The target is YecD, an isochorismatase family protein from Microbacterium, and the sequence used here may cover just one domain of it. The site is mostly loops, with a little helix and strand at the edges. The binder is a nanobody, numbered sequentially rather than by an antibody scheme.

Target: MIPKDPSGVSPDAALLVIDLQRGTAANPFVTPIEDVVAHAGRLATAFRAHGMPVAVATFALGGAPGRSEPEGFGDALPEVGEGPEDLRVTRTAWSAFSGTDLDQQLRARGIHRLVVVGVATSIGVESTLRDAHDRGYELVVVADAVTDLAAETHENSIGRIFPMMAQVVEAAELLTALDIRP

Starting nanobody: QVQLVESGGGLVQTGDSLRLSCAASGRLSDDDGMGWFRQAPGKERELVAAINWSGSSTYYADFAKGRFTISRDNAKNMLYLRMSSLKPEDTAVYYCAALALPGGFLFYFWVLYWGQGTQVTVSS

Modelled complex:
């Protein structure tokens, strides 16, 4: 469901952070990951300051027993993951909802709008947006707070897919909307 | 924990061939792929080629198609890149990488481990 609010933000919104974690951050994203993480971190700080929930979703490696895994692979990056009241889910599937209690946690807090940031645009972010759309959430995606491993898939998602189910905004628009209410 | 060590880099002339090797220490999953990336001075690191565990699926960047061949030897825990018809534009540090493939396909990966890189310099 596409939000009709011009600001893209309402009191019943939560920030949903997808896979901004140590294990994914070292990947060759088409946009500097530090810019994405900086935008996501500023939004997380702003949401917390307004009493709006932050949900941190991380990806866990699945597969064969005994596989080697980099130390701290699943650890959320400090810029987004250090809020003590944040909601947290971990999954092995593509959607943050798949096999998790994310929907239950959000509904328990009266959340029906999601502002989505993270990686990868066409995979975990898009899968989560499609799942949230089918669940009836109003959706906002922050175009300068998502990135992908390929430019073509990123631009297809941002320019063609996401507008069918979400308002596509930049981080500055949301931050201005939150701060303009002194 | 896995360590990746590249070898086989060096200085070659335009038109030469070169074979890079990457030795993996530690255990990778049967679900993992491997890949070669390169980084030229002042440029971002870019994918050159990738291969799944069985070797049944490979990917090549456009600049590598027809000139480079990726292969792996799971019994020896080795990854290879055979580069032919080398050009000055191929000058870069080449990195071996171990890849998680959550969807089982080479286009959706997370780099798990990087090697330290091996320099390839192609002179005119």
């Amino acid at each position: 469901m596409i939000p009709k609010d011009p600001s893209g933000v309402s009191p019943d919104a939560a920030l949903l952070v997808i896979d901004l974690q140590r294990g994914t951050a070292a990947n060759p994203f088409v946009t500097p990951i530090e810019d994405v993480v900086a935008h996501a971190g500023r939004l997380a700080t702003a949401f917390r300051a307004h009493g709006m929930p932050v949900a941190v979703a991380t990806f866990a490696l699945g597969g064969a027993p005994g596989r080697s895994e980099p130390e701290g692979f699943g650890d959320a990056l400090p810029e987004v993951g250090e809020g003590p009241e944040d909601l947290r889910v971990t999954r092995t599937a593509w959607s943050a909802f798949s096999g998790t209690d994310l929907d239950q946690q959000l509904r328990a807090r009266g959340i029906h709008r999601l502002v989505v940031v993270g990686v990868a645009t066409s995979i975990g972010v898009e899968s989560t947006l499609r799942d949230a759309h089918d669940r009836g959430y109003e959706l906002v995606v922050v175009a300068d707070a998502v990135t992908d491993l390929a430019a073509e898939t990123h631009e297809n998602s941002i320019g063609r897919i996401f507008p069918m189910m979400a308002q596509v905004v930049e981080a500055a628009e949301l931050l201005t909307a939150l701060d303009i209410r002194p | 924990q896995v360590q990746l060590v590249e070898s086989g880099g060096g200085l070659v002339q335009t038109g030469d061939s070169l074979r890079l090797s990457c030795a993996a220490s530690g255990r990778l999953s049967d679900d993992d792929g491997m890949g070669w990336f390169r980084q030229a001075p002042g440029k971002e690191r870019e994918l050159v080629a990738a291969i799944n565990w069985s070797g049944s699926s490979t990917y090549y960047a456009d600049f590598a198609k027809g000139r480079f061949t990726i292969s792996r030897d799971n019994a020896k825990n080795m990854l290879y890149l055979r580069m032919s018809s080398l050009k000055p534009e191929d000058t870069a540090v080449y990195y071996c990488a171990a890849l998680a493939l959550p969807g089982g396909f080479l286009f959706y990966f997370w780099v798990l481990y990087w090697g330290q890189g091996t320099q390839v310099t192609v002179s005119s």

All structures here are models, and every statement about affinity is a prediction from a modeled interface, with nothing measured. The starting nanobody, which leans mainly on CDR3, is the first running best.

## Mutant 1: Y108R/L112T/Y113R

All three positions are in CDR3. Tyr108 lies against the target's Trp94 and Ile123, and Leu112 against its Leu61, Pro70 and Phe73. Tyr113 rests on the target's Glu69 and Pro70, hydrogen bonding to Ser68 and the Glu69 backbone. Predicted affinity decreases sharply, and no reliable pose emerges. Making so much hydrophobic surface polar at once is a plausible cause.

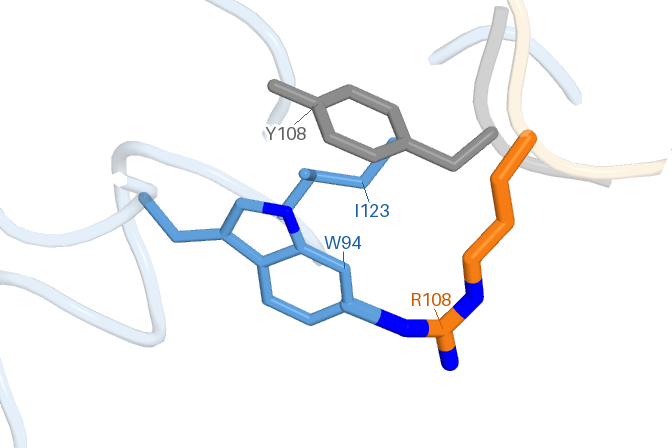
Y108R near the target's Trp94 and Ile123, with the old side chain gray, the new one orange and target residues blue. These views use one predicted model apiece and draw its polar contacts as dashes; the text counts only contacts that most of the models share.

## Mutant 2: L112I/Y113N

Leu112 and Tyr113 together cover the target's Pro70 and its neighbors. Changing them brings a large decrease in predicted affinity, with the binding mode left uncertain. Ile branches closer to the backbone and Asn lacks Tyr's ring and reach, so either could spoil the fit.

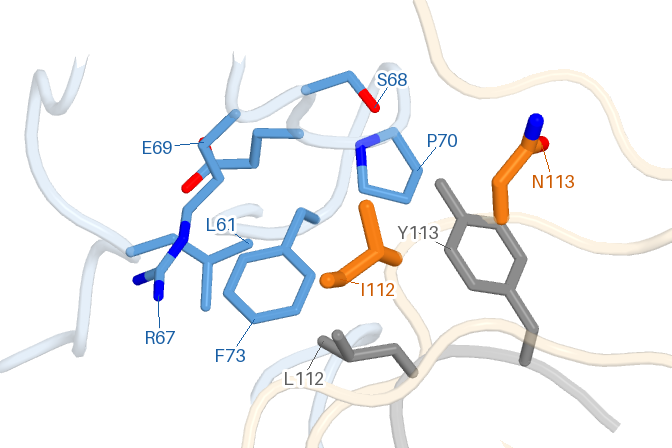
L112I/Y113N with the target's Leu61, Ser68, Glu69, Pro70 and Phe73.

## Mutant 3: D32M/F109I

Asp32 in CDR1 forms a salt bridge with the target's Arg67, while Phe109 in CDR3 leans on its Leu149. Predicted affinity decreases. Met32 finds no lasting partner, Ile109 only grazes the target's Asn27 and Leu149, and the binder's Trp110 loses target Phe59. The binder's Asp31 takes over the salt bridge, apparently without making up for these losses.

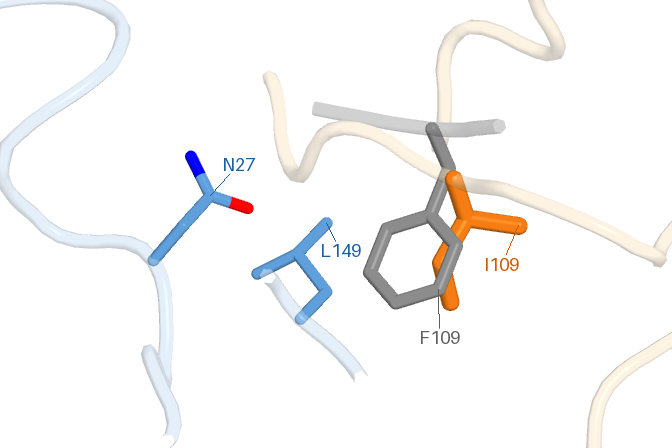
F109I beside the target's Asn27 and Leu149.

## Mutant 4: R27S/W110V

Arg27 in CDR1 shares a backbone-to-backbone hydrogen bond with the target's Ser68. Trp110 in CDR3 sits in a pocket formed by the target's Thr24, Asn27, Phe29, Phe59 and Val119. The pair decreases predicted affinity. Ser27 just brushes Ser68, and Val110 touches only target Phe73, which the binder's Leu112 gives up. Val is probably too small for the pocket, though R27S may share the blame.

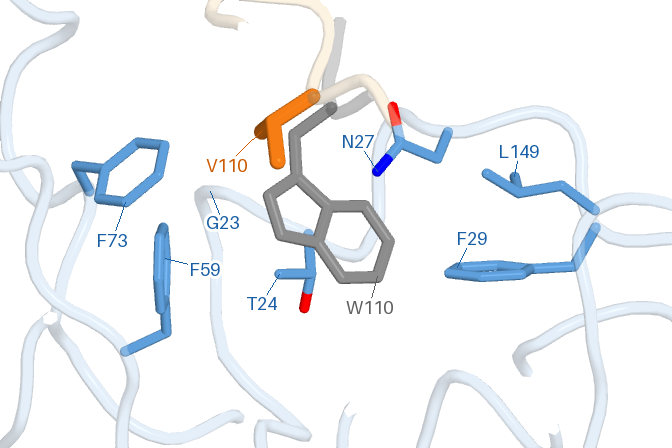
W110V among the target's Thr24, Asn27, Phe29, Phe59 and Phe73.

## Mutant 5: Y113R

This changes only Tyr113, the partner of the target's Ser68, Glu69 and Pro70. Predicted affinity decreases steeply. Arg113 holds no stable contact, even with acidic Glu69 nearby, and the binder's Leu112 loses target Phe73. The spot seems to need a ring against the proline more than a complementary charge. This mutation alone could explain mutant 1.

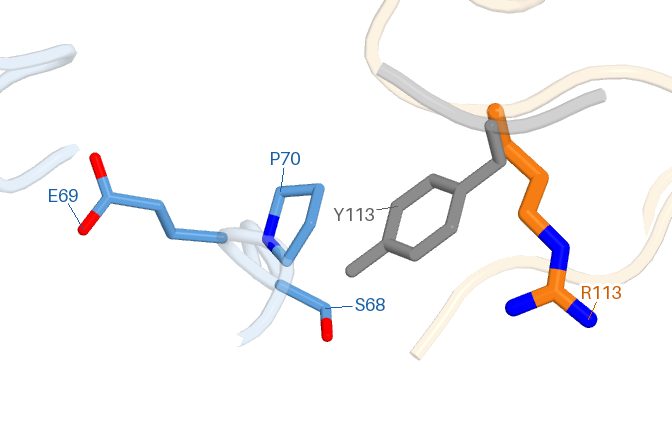
Y113R next to the target's Ser68, Glu69 and Pro70.

## Mutant 6: D32Y/V111N/Y113F

Asp32 pairs with the target's Arg67, and Tyr113 bonds to its Ser68 and Glu69. Val111 in CDR3 nestles against target Asn27 and hydrogen bonds to it through its own backbone. The result is a large decrease in predicted affinity and no trustworthy pose. Phe keeps the ring but drops the hydroxyl, which may matter, although the other mutations prevent a clean test.

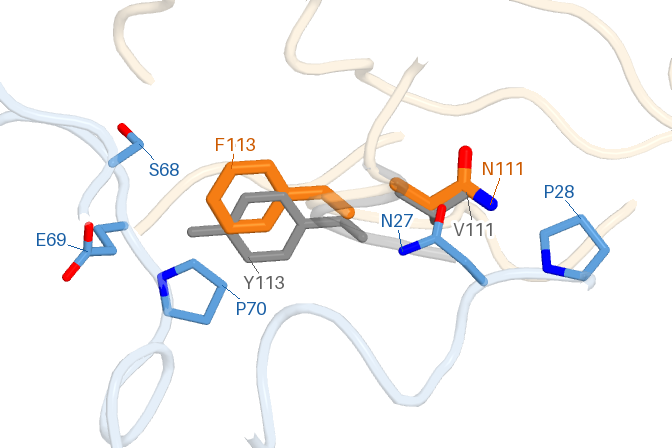
Y113F and V111N with the target's Asn27, Pro28, Ser68, Glu69 and Pro70.

## Mutant 7: Y108W/L112P/Y113V

Tyr108 contacts the target's Trp94 and Ile123, while Leu112 and Tyr113 flank its Pro70. Predicted affinity decreases greatly, and the complex cannot be placed with confidence. The new residues are all hydrophobic, so shape is a likely problem: Pro constrains the backbone, Val is short and Trp adds bulk.

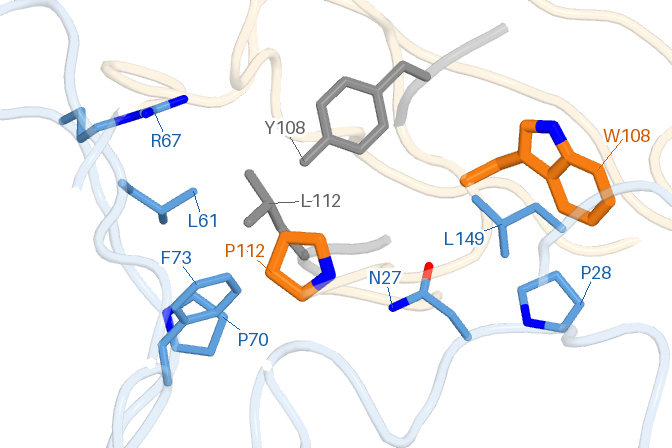
Y108W/L112P laid onto the earlier design's pose, near the target's Asn27, Leu61, Pro70, Phe73 and Leu149.

## Mutant 8: G103I/V111L

Gly103 in CDR3 only skims the target's Trp94, and Val111 sits against its Asn27. There is a steep decrease in predicted affinity, with no dependable pose to inspect. Losing glycine's flexibility could distort the loop, or the longer Leu could crowd Asn27.

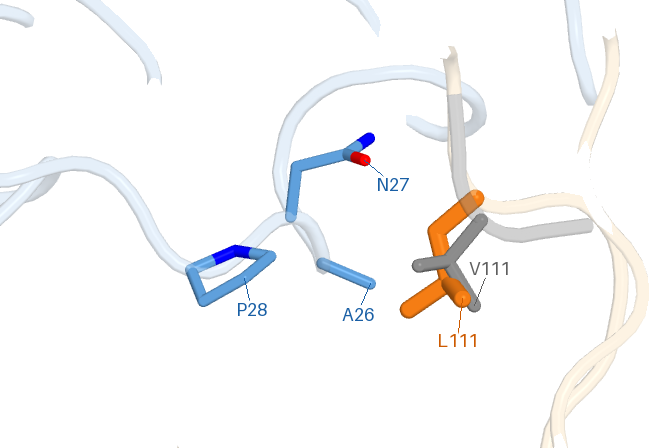
V111L beside the target's Ala26, Asn27 and Pro28.

## Mutant 9: S29M/W110H/V111T

Ser29 in CDR1 touches the target's Arg67, Trp110 fills the pocket by its Phe29 and Phe59, and Val111 meets its Asn27. Predicted affinity decreases sharply, and the pose becomes unreliable. His and Thr put polar atoms where larger or greasier groups sat, which may be the trouble, but Met29 cannot be ruled out.

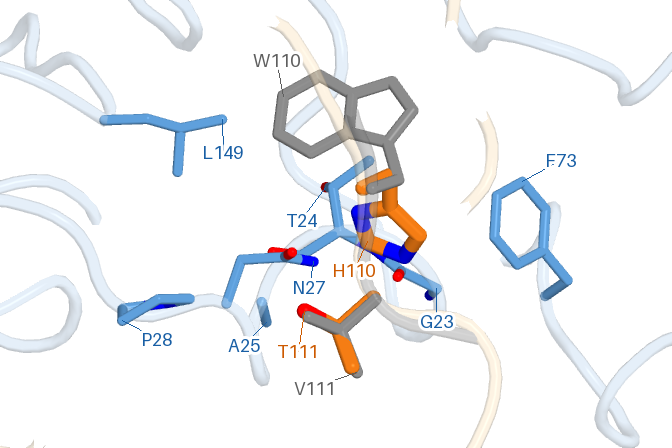
W110H/V111T laid onto the earlier design's pose, with the target's Thr24, Asn27, Pro28 and Phe73.

## Mutant 10: S29D/W110V/V111W

The same positions change: Ser29 by the target's Arg67, Trp110 in the pocket and Val111 on target Asn27. The decrease in predicted affinity is large, and no convincing pose forms. Moving Trp along by one residue probably cannot refill the pocket, since adjacent side chains tend to point different ways.

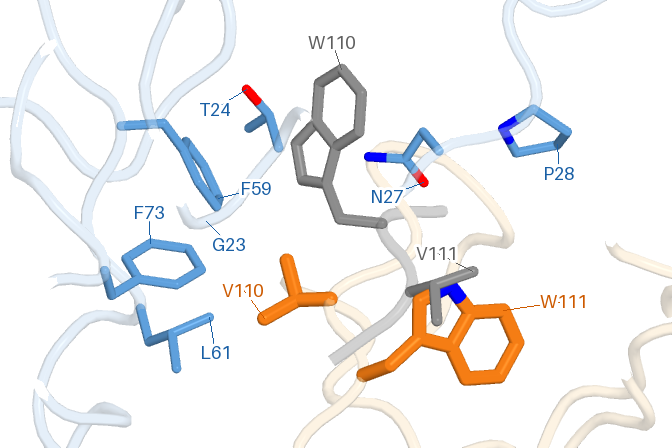
W110V/V111W with the target's Thr24, Asn27, Pro28, Phe59 and Phe73.

## Mutant 11: Y113H

Tyr113 again, with its ring on the target's Glu69 and Pro70 and its hydrogen bonds to Ser68 and Glu69. Predicted affinity decreases, though less than with Arg. His113 keeps Pro70 and bonds to the Ser68 backbone but loses Glu69, while the binder's Arg27 gains target Gly66. A smaller polar ring seems to do part of Tyr's job.

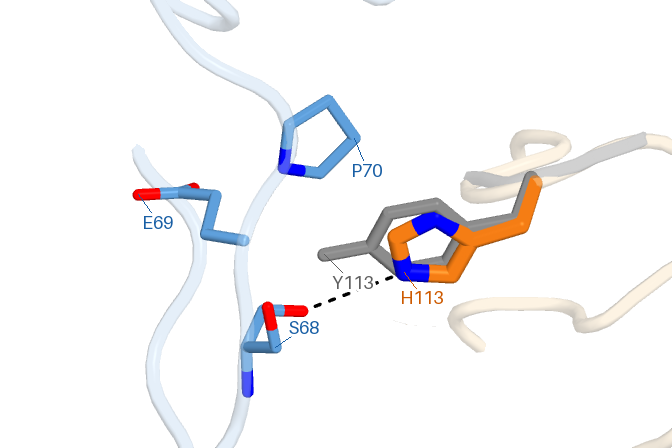
Y113H against the target's Ser68, Glu69 and Pro70.

## Mutant 12: Y113I

Here Ile replaces Tyr113 at the target's Ser68, Glu69 and Pro70. A large decrease in predicted affinity follows. Ile113 makes no persistent contact, suggesting that hydrophobicity cannot stand in for a flat, hydrogen-bonding ring.

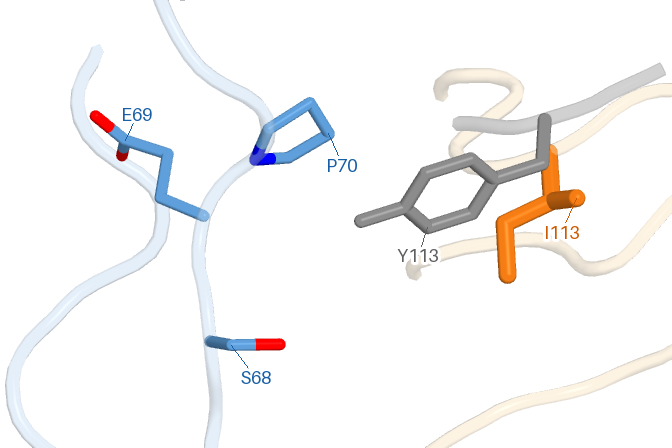
Y113I near the target's Ser68, Glu69 and Pro70.

## Mutant 13: Y108Q/F109R

Tyr108 rests on the target's Trp94 and Ile123, and Phe109 on its Leu149. Predicted affinity increases, and both mutations enter the running best. Gln108 keeps both contacts and adds a hydrogen bond to Trp94, whereas Arg109 makes only glancing contact with target Asn27 and Leu149.

Elsewhere the binder's Asp31, Ala100 and Phe107 pick up the target's Arg67, Leu61 and Trp94 respectively, while its Trp110 loses target Val119. The new hydrogen bond and a resettled loop are plausible sources of the gain.

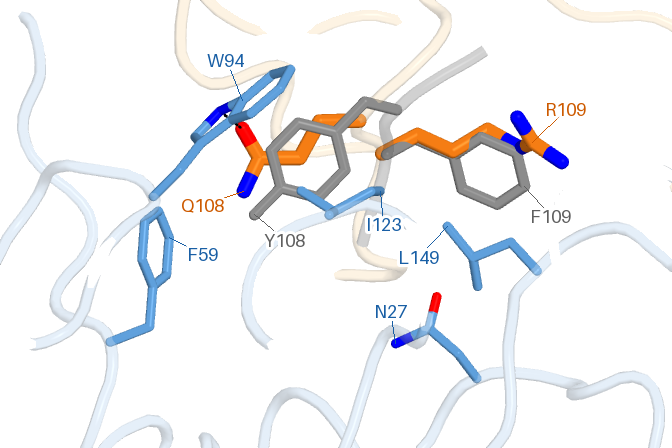
Y108Q/F109R with the target's Asn27, Phe59, Trp94, Ile123 and Leu149.

## Mutant 14: R109Y

Arg109 sits just within reach of the target's Asn27 and Leu149. With Tyr there, predicted affinity is essentially unchanged, so the running best keeps Arg. Tyr109 settles on Leu149 and the binder's Trp110 regains target Val119, but the new Asp31, Ala100 and Phe107 contacts disappear. That an aromatic does as well as Arg hints that Gln108 drove the previous gain.

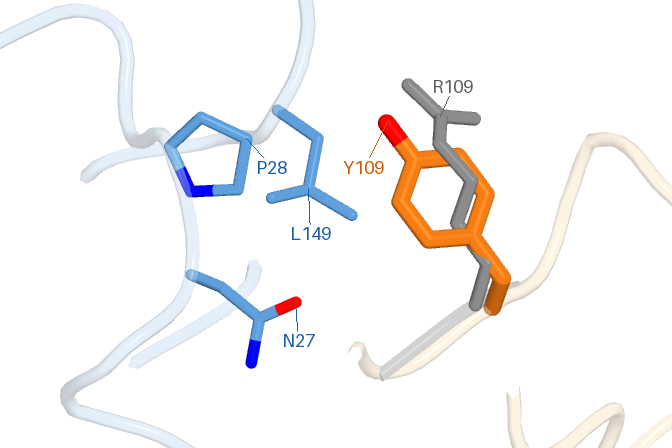
R109Y beside the target's Asn27, Pro28 and Leu149.

## Mutant 15: A100Y

Ala100 in CDR3 touches only the target's Leu61. This mutation increases predicted affinity and joins the running best. Tyr100 spreads across the target's Phe59, Leu61, Gly62 and Arg67 and hydrogen bonds to the Gly62 backbone. It probably fills space that Ala left empty, outweighing losses that include the binder's Asp31 salt bridge and the contact of its Pro102 with Phe59.

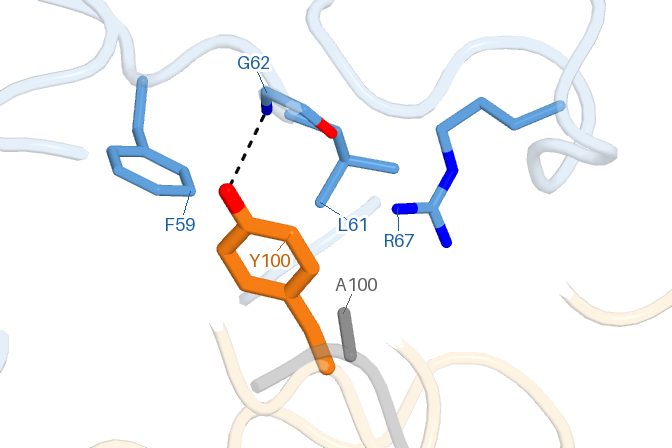
A100Y among the target's Phe59, Leu61, Gly62 and Arg67.

## Mutant 16: F107Q/Y113K

Phe107 in CDR3 now lies against the target's Ile123, and Tyr113 still holds its Ser68, Glu69 and Pro70. Predicted affinity decreases heavily. Neither new residue keeps a steady contact, and the binder's Tyr100, Trp110 and Leu112 each lose part of their grip, despite gains in CDR1. Lys likely fails as Arg did, though Gln107 may contribute.

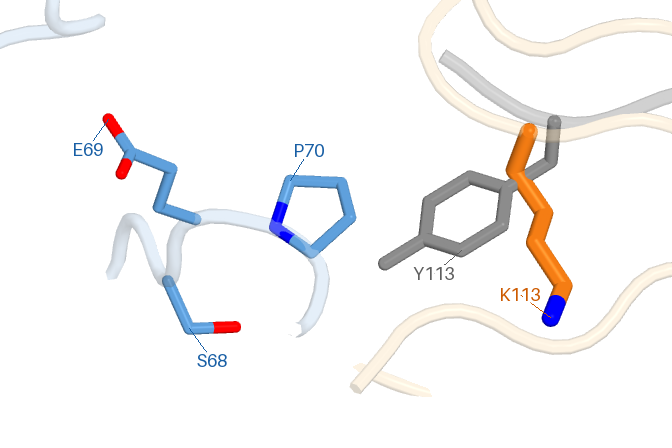
Y113K next to the target's Ser68, Glu69 and Pro70.

## Mutant 17: L28I/P102L/G104I

In the running best, Leu28 in CDR1 and Pro102 and Gly104 in CDR3 have no consistent target contact. Predicted affinity increases, and all three mutations are kept. Leu102 reaches the target's Phe59 and Ile123, and its backbone hydrogen bonds to Trp94. Ile28 and Ile104 stay off the target.

The binder's Asp31 salt bridge returns, Arg109 and Trp110 gain target Leu149 and Phe73 respectively, and Tyr113 no longer rests on Glu69. Leu102 is the likeliest contributor, but the others could help by shaping their loops.

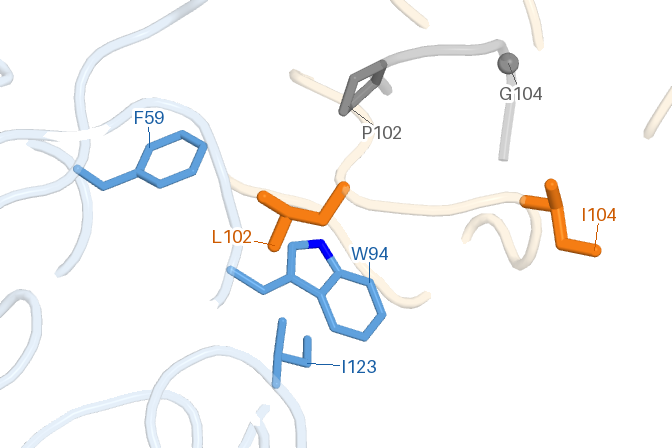
P102L/G104I with the old binder laid onto the new pose, near the target's Phe59, Trp94 and Ile123.

## The resulting design

Mutant 17 is the best overall, carrying L28I/A100Y/P102L/G104I/Y108Q/F109R. Its predicted affinity is far above the starting nanobody's, and its interface is modeled with confidence.

Final nanobody: QVQLVESGGGLVQTGDSLRLSCAASGRISDDDGMGWFRQAPGKERELVAAINWSGSSTYYADFAKGRFTISRDNAKNMLYLRMSSLKPEDTAVYYCAALYLLGIFLFQRWVLYWGQGTQVTVSS

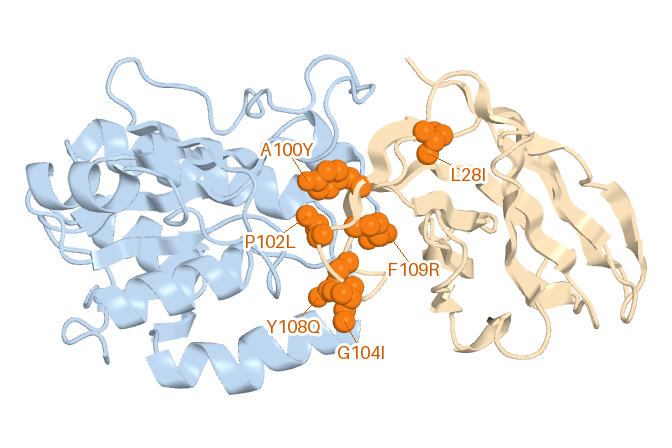
The whole final complex, with the target pale blue, the binder pale orange and side chains that differ from the start as orange spheres.

## What this target wants

The predictions favor keeping the binder's Trp110 through Tyr113 intact. Tyr113 has the clearest support, offering a ring to the target's Pro70 and hydrogen bonds to its Ser68 and Glu69. His is a partial substitute, while Arg and Ile do much worse. Trp110 appears to supply bulk for the pocket, Val111 a compact fit on target Asn27, and Leu112 cover for target Leu61, Pro70 and Phe73, though none was changed alone.

Around that core, the models favor Tyr at binder position 100 and, less certainly, Leu at 102, both reaching the target's Phe59. They also favor Gln at 108, near target Ile123, and acidic CDR1 residues facing target Arg67. Position 109 accepts Arg or Tyr. Avoid shrinking Trp110, reshaping Val111 or Leu112, or trading the ring at 113 for a positive charge or an aliphatic chain.